A valine set among acidic side chains marked the binding site on the target, a RimJ/RimL family N-acetyltransferase from Actinomycetes. Two aromatic rings of an 85-residue helical minibinder rested against it.

Target sequence: MAAADPDADGPEDRTQRLDLYKPVVEDAVELHAILSDARLWTHYPTKRYTTMSQTAAALERWIAGWHADGLGTWVVRERVSGNVVGYGGCSLQGSKVWNLGYRFAVEAHGRGFATDLGKHAMQRAHARRPQTPIIASIVEHNPASAAVAVKLGMHQVHRGPDADNPAPSAIRLIYADAPLSEEELAAALR

Starting binder sequence: MSEEEIRMELAFEFVVEYYDFLMELGVTKEEIDSEEFKKLTKKVVKKFIKRFKKKHPDFDSKEMEKIVEKVKKKFKKKYKRVANK

None of these binders was made or assayed, and all structures and binding effects were computed.

Binder helix 1 lay across a largely nonpolar target surface that included V25, M52 and I63. Helix 3 covered the valine, target V29, and reached its acidic neighbours E26, D27 and E30. Each mutant was built from and compared with the reference, meaning the best design so far.

As a result of M1D, F12Y and Y19D, predicted affinity toward the target was lost. Binder F12 had touched target V25, A56, L59, E60 and I63, whereas tyrosine, in a shifted pose, met A56, A57 and E60. Binder D19 kept target M52 but gave up H32, and position 1 made no lasting contact. Added polarity on this packing face may have been costly, although no substitution was isolated. The starting design remained the reference.

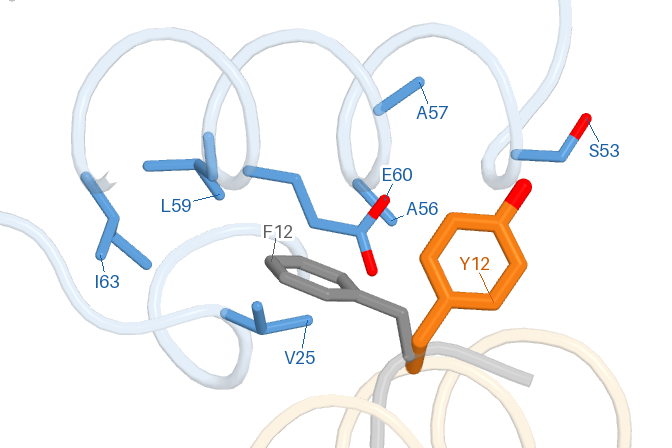
F12Y near target V25, A56, E60 and I63, with the old side chain gray, the new one orange and target residues blue. In every panel, a dashed line is a polar contact in that particular model; the text counts only contacts that most of the models share.

With F75Y, the modelled complex seemed far more loosely bound. Binder F75 had rested on target V29, but the mutant could not be placed reliably. Tyrosine adds only a hydroxyl, which suggested little tolerance here for extra bulk or polarity. Phenylalanine stayed.

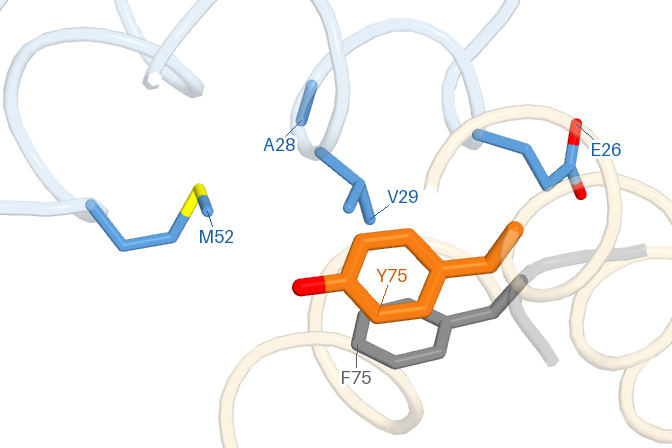
F75Y laid onto the earlier pose, near target E26, A28, V29 and M52.

In mutant F75K, predicted target binding was greatly diminished. Again no dependable pose emerged. Lysine replaced the ring against target V29 with a flexible, charged chain, and the nearby acids apparently could not compensate. It was discarded.

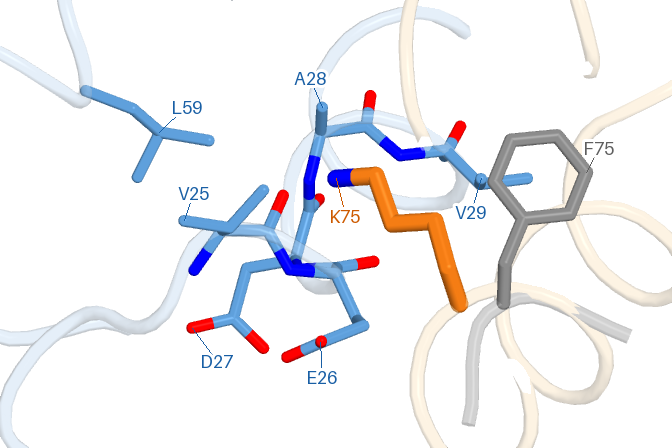
F75K laid onto the earlier pose, near target E26, D27 and V29.

What happened to computed binding with A11T was that it went up sharply. Threonine touched target V25, as alanine had, and its branched side chain may have filled that space better. Its neighbours also resettled: binder V15 reached target E26, binder V16 reached target S53, and binder F12 gained target A57 while leaving V25, L59 and I63. This mutant became the reference.

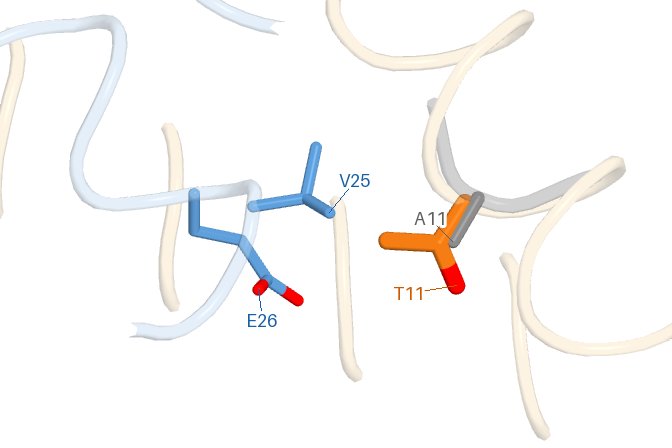
A11T beside target V25 and E26.

Modelling suggested that, upon T11N and F12Y, the binder lost much of its affinity for the target. Binder N11 still met target V25, and Y12 still met target A56, A57 and E60, so the contacts did not explain the loss. Asparagine lacks threonine's methyl group and tyrosine is more polar than phenylalanine; either difference could have mattered. Neither substitution was kept.

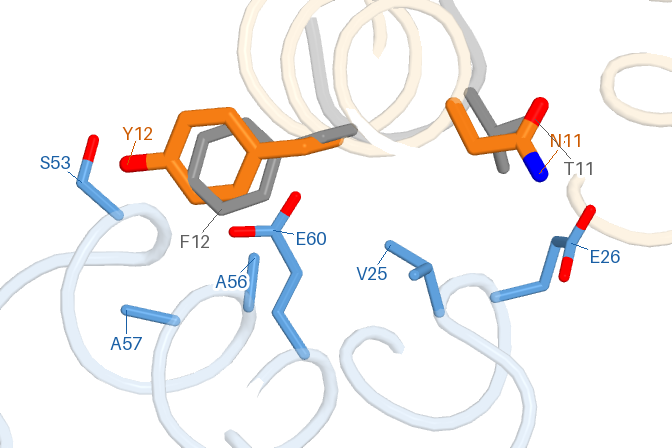
T11N and F12Y near target V25, A56, A57 and E60.

As a result of E3D and V71S, predicted affinity was gained. Binder V71 had merely leaned on target E26, whereas serine also formed a hydrogen bond to it. A hydroxyl suits a carboxylate better than a hydrocarbon does. Since binder position 3 had no persistent target contact, V71S was the likelier cause, though it was not tried alone. Both substitutions entered the reference.

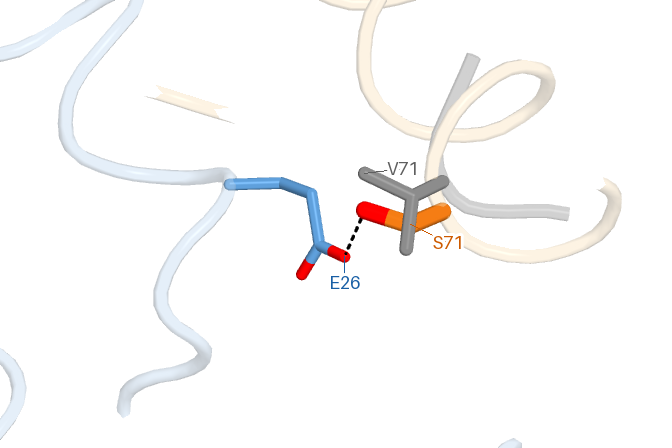
V71S beside target E26.

With V82A, the modelled complex seemed about as tightly bound as before. Alanine preserved the contact with target E30, and binder K78 picked up a salt bridge to target D7. Valine's extra bulk thus appeared dispensable, but the reference was left unchanged.

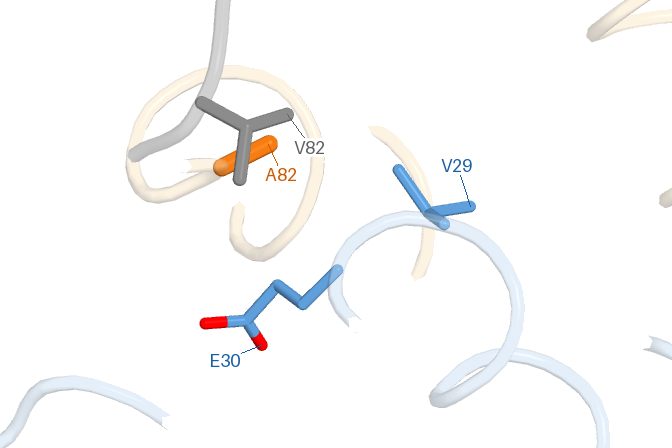
V82A beside target V29 and E30.

In the mutant carrying M8I, T11F and F75N, expected binding was severely diminished. Binder M8 had contacted target E60 and I63, while T11 and F75 had covered target V25 and V29, respectively. The mutant's placement was too uncertain to interpret. Crowding at position 11 and loss of the ring at 75 were plausible causes, inseparable from the change at 8. All three were dropped.

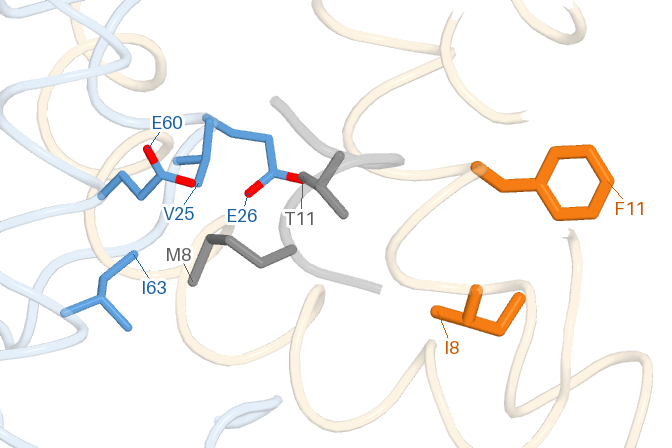
M8I and T11F laid onto the earlier pose, near target V25, E26, E60 and I63.

With K70T, F75W and K77I, computed binding went down steeply. Binder W75 still touched target V29, I77 newly reached target P6, and position 70 lost only a marginal contact with target D7. Binder K74 and K78 even gained contacts, so the interface offered no clear explanation. An oversized tryptophan would fit the earlier losses at position 75, but this remained an inference. The reference stood.

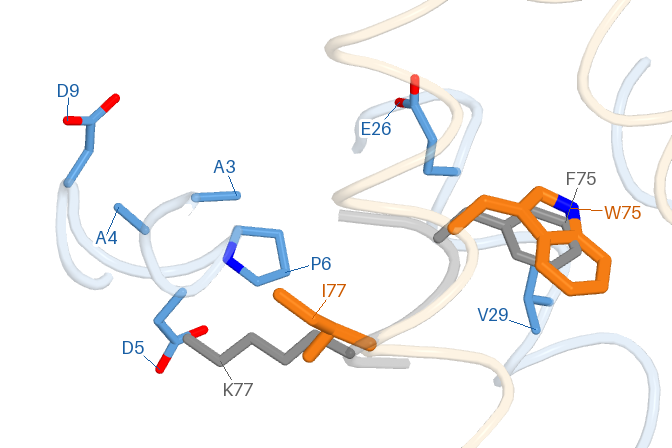
F75W and K77I near target P6, E26 and V29.

Modelling suggested that, upon F12I, T41S and K74R, the binder gained affinity for the target. Binder K74 had simply lain against target E26; arginine formed a salt bridge with it and also reached target P6 and V24. Its broad guanidinium group can pair with an acid while presenting a flat surface for packing. Binder I12 kept target E60 and exchanged A56 and A57 for V25, an aliphatic partner suited to isoleucine. Either change could have helped, while position 41 stayed off the interface. All three were carried into the new reference.

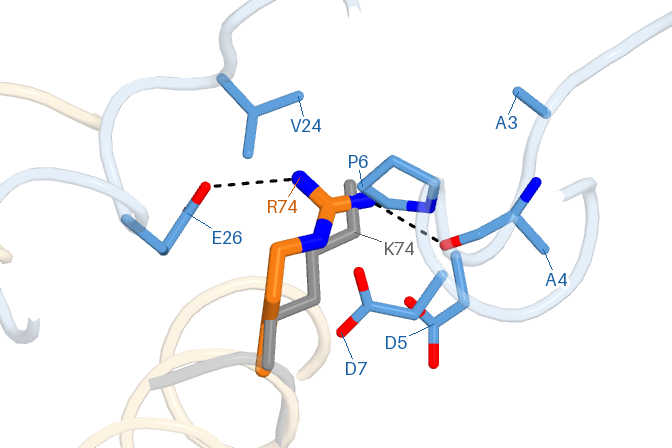
K74R near target P6, V24 and E26.

As a result of R74P, a great deal of predicted affinity was lost. The arginine's salt bridge and packing disappeared, and proline met target V29 in a shifted pose that also drew binder V15 away from target V25 and E26. Proline lacks a backbone amide hydrogen, so it probably disturbed helix 3 as well as removing the charge. Arginine was retained.

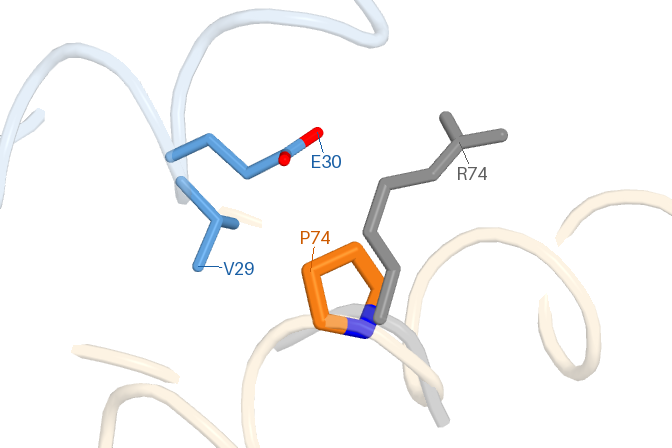
R74P near target V29 and E30, with the old binder laid onto the new pose.

With V16L and D20L, the modelled complex seemed more loosely bound. Binder L16 kept target M52 and S53, while position 20 lost its faint contact with M52. Binder Y19 parted from target H32, although R74 gained a salt bridge to target D5. The leucines found no new partners and may have disturbed the fit around Y19. They were not adopted.

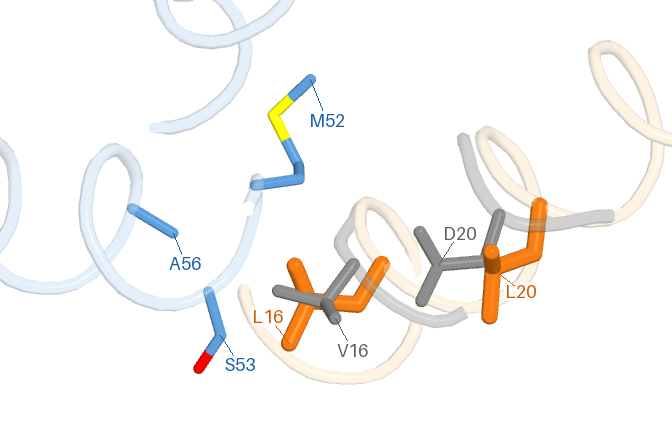
V16L and D20L near target M52, S53 and A56.

In the mutant carrying D20G, K78E and R81K, predicted binding was diminished. Binder K78 had formed salt bridges with target D27 and E30; glutamate faced those acids with like charge, though it paired with target R77. Binder K81 kept the bridge to target E30 but lost arginine's hydrogen bonds to target N83 and the G82 backbone. The bridge from binder R74 to target E26 also vanished, and G20 no longer grazed target M52. Poorer charge matching seemed the likeliest explanation, although glycine can also loosen a helix. The mutant was set aside.

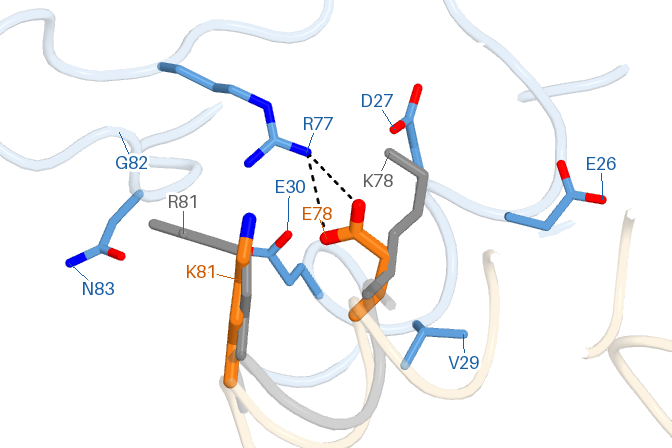
K78E and R81K near target D27, E30, R77, G82 and N83.

What happened to computed binding with V16H, S71H and R74V was that it fell markedly. The pose shifted, and binder position 16 left target M52 and S53 for V29. Binder H71 still hydrogen-bonded to target E26, but V74 could not form the salt bridge and no longer reached target P6. Lost charge and bulky histidines may both have contributed. None of these substitutions was kept.

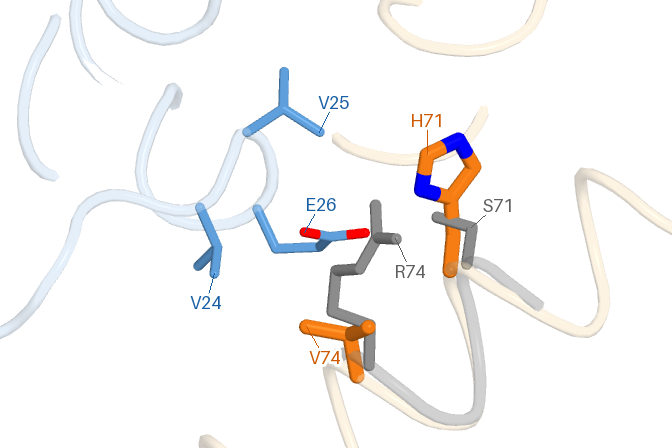
R74V and S71H near target V24, V25 and E26, with the old binder laid onto the new pose.

Modelling suggested that, upon I12V, the binder roughly retained its affinity for the target. Valine touched target V25 and E60 just as isoleucine had, implying that the extra carbon contributed little. With no clear gain, I12 stayed.

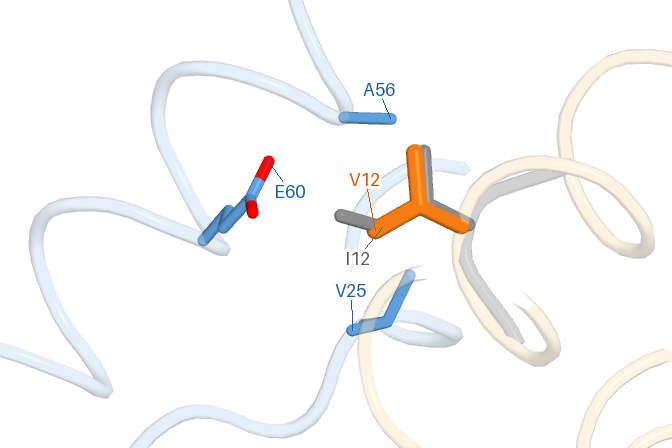
I12V near target V25, A56 and E60.

The best design overall therefore carried E3D, A11T, F12I, T41S, V71S and K74R. It was predicted to bind far better than the starting design, through a confidently modelled interface.

Final binder sequence: MSDEEIRMELTIEFVVEYYDFLMELGVTKEEIDSEEFKKLSKKVVKKFIKRFKKKHPDFDSKEMEKIVEKSKKRFKKKYKRVANK

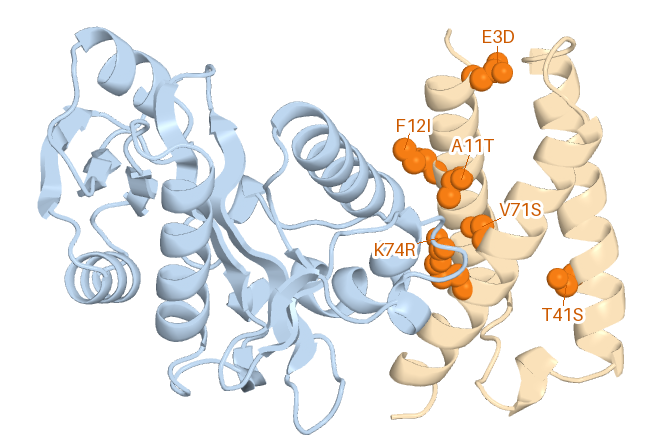
The whole final complex, with the target pale blue, the binder pale orange and side chains that differ from the start as orange spheres.

On binder helix 1, the predictions favored compact, branched side chains around target V25: threonine at 11, the clearest single gain, and isoleucine or valine at 12, supported by M8 and V15. Binder V16 and Y19 covered target M52. On helix 3, they favored phenylalanine at 75, alongside Y79, against target V29. Around that nonpolar contact they preferred partners for the target's acids: serine at 71 and arginine at 74 for E26, lysine at 78 for D27 and E30, and arginine at 81 for E30 and the nearby loop. Binder position 82 accepted valine or alanine.

The predictions disfavored tyrosine or lysine at binder position 75 and proline at 74. Less certainly, because the substitutions came in groups, they also argued against asparagine or phenylalanine at 11, tyrosine at 12, larger residues at 16, tryptophan or asparagine at 75, and a negative charge at 78.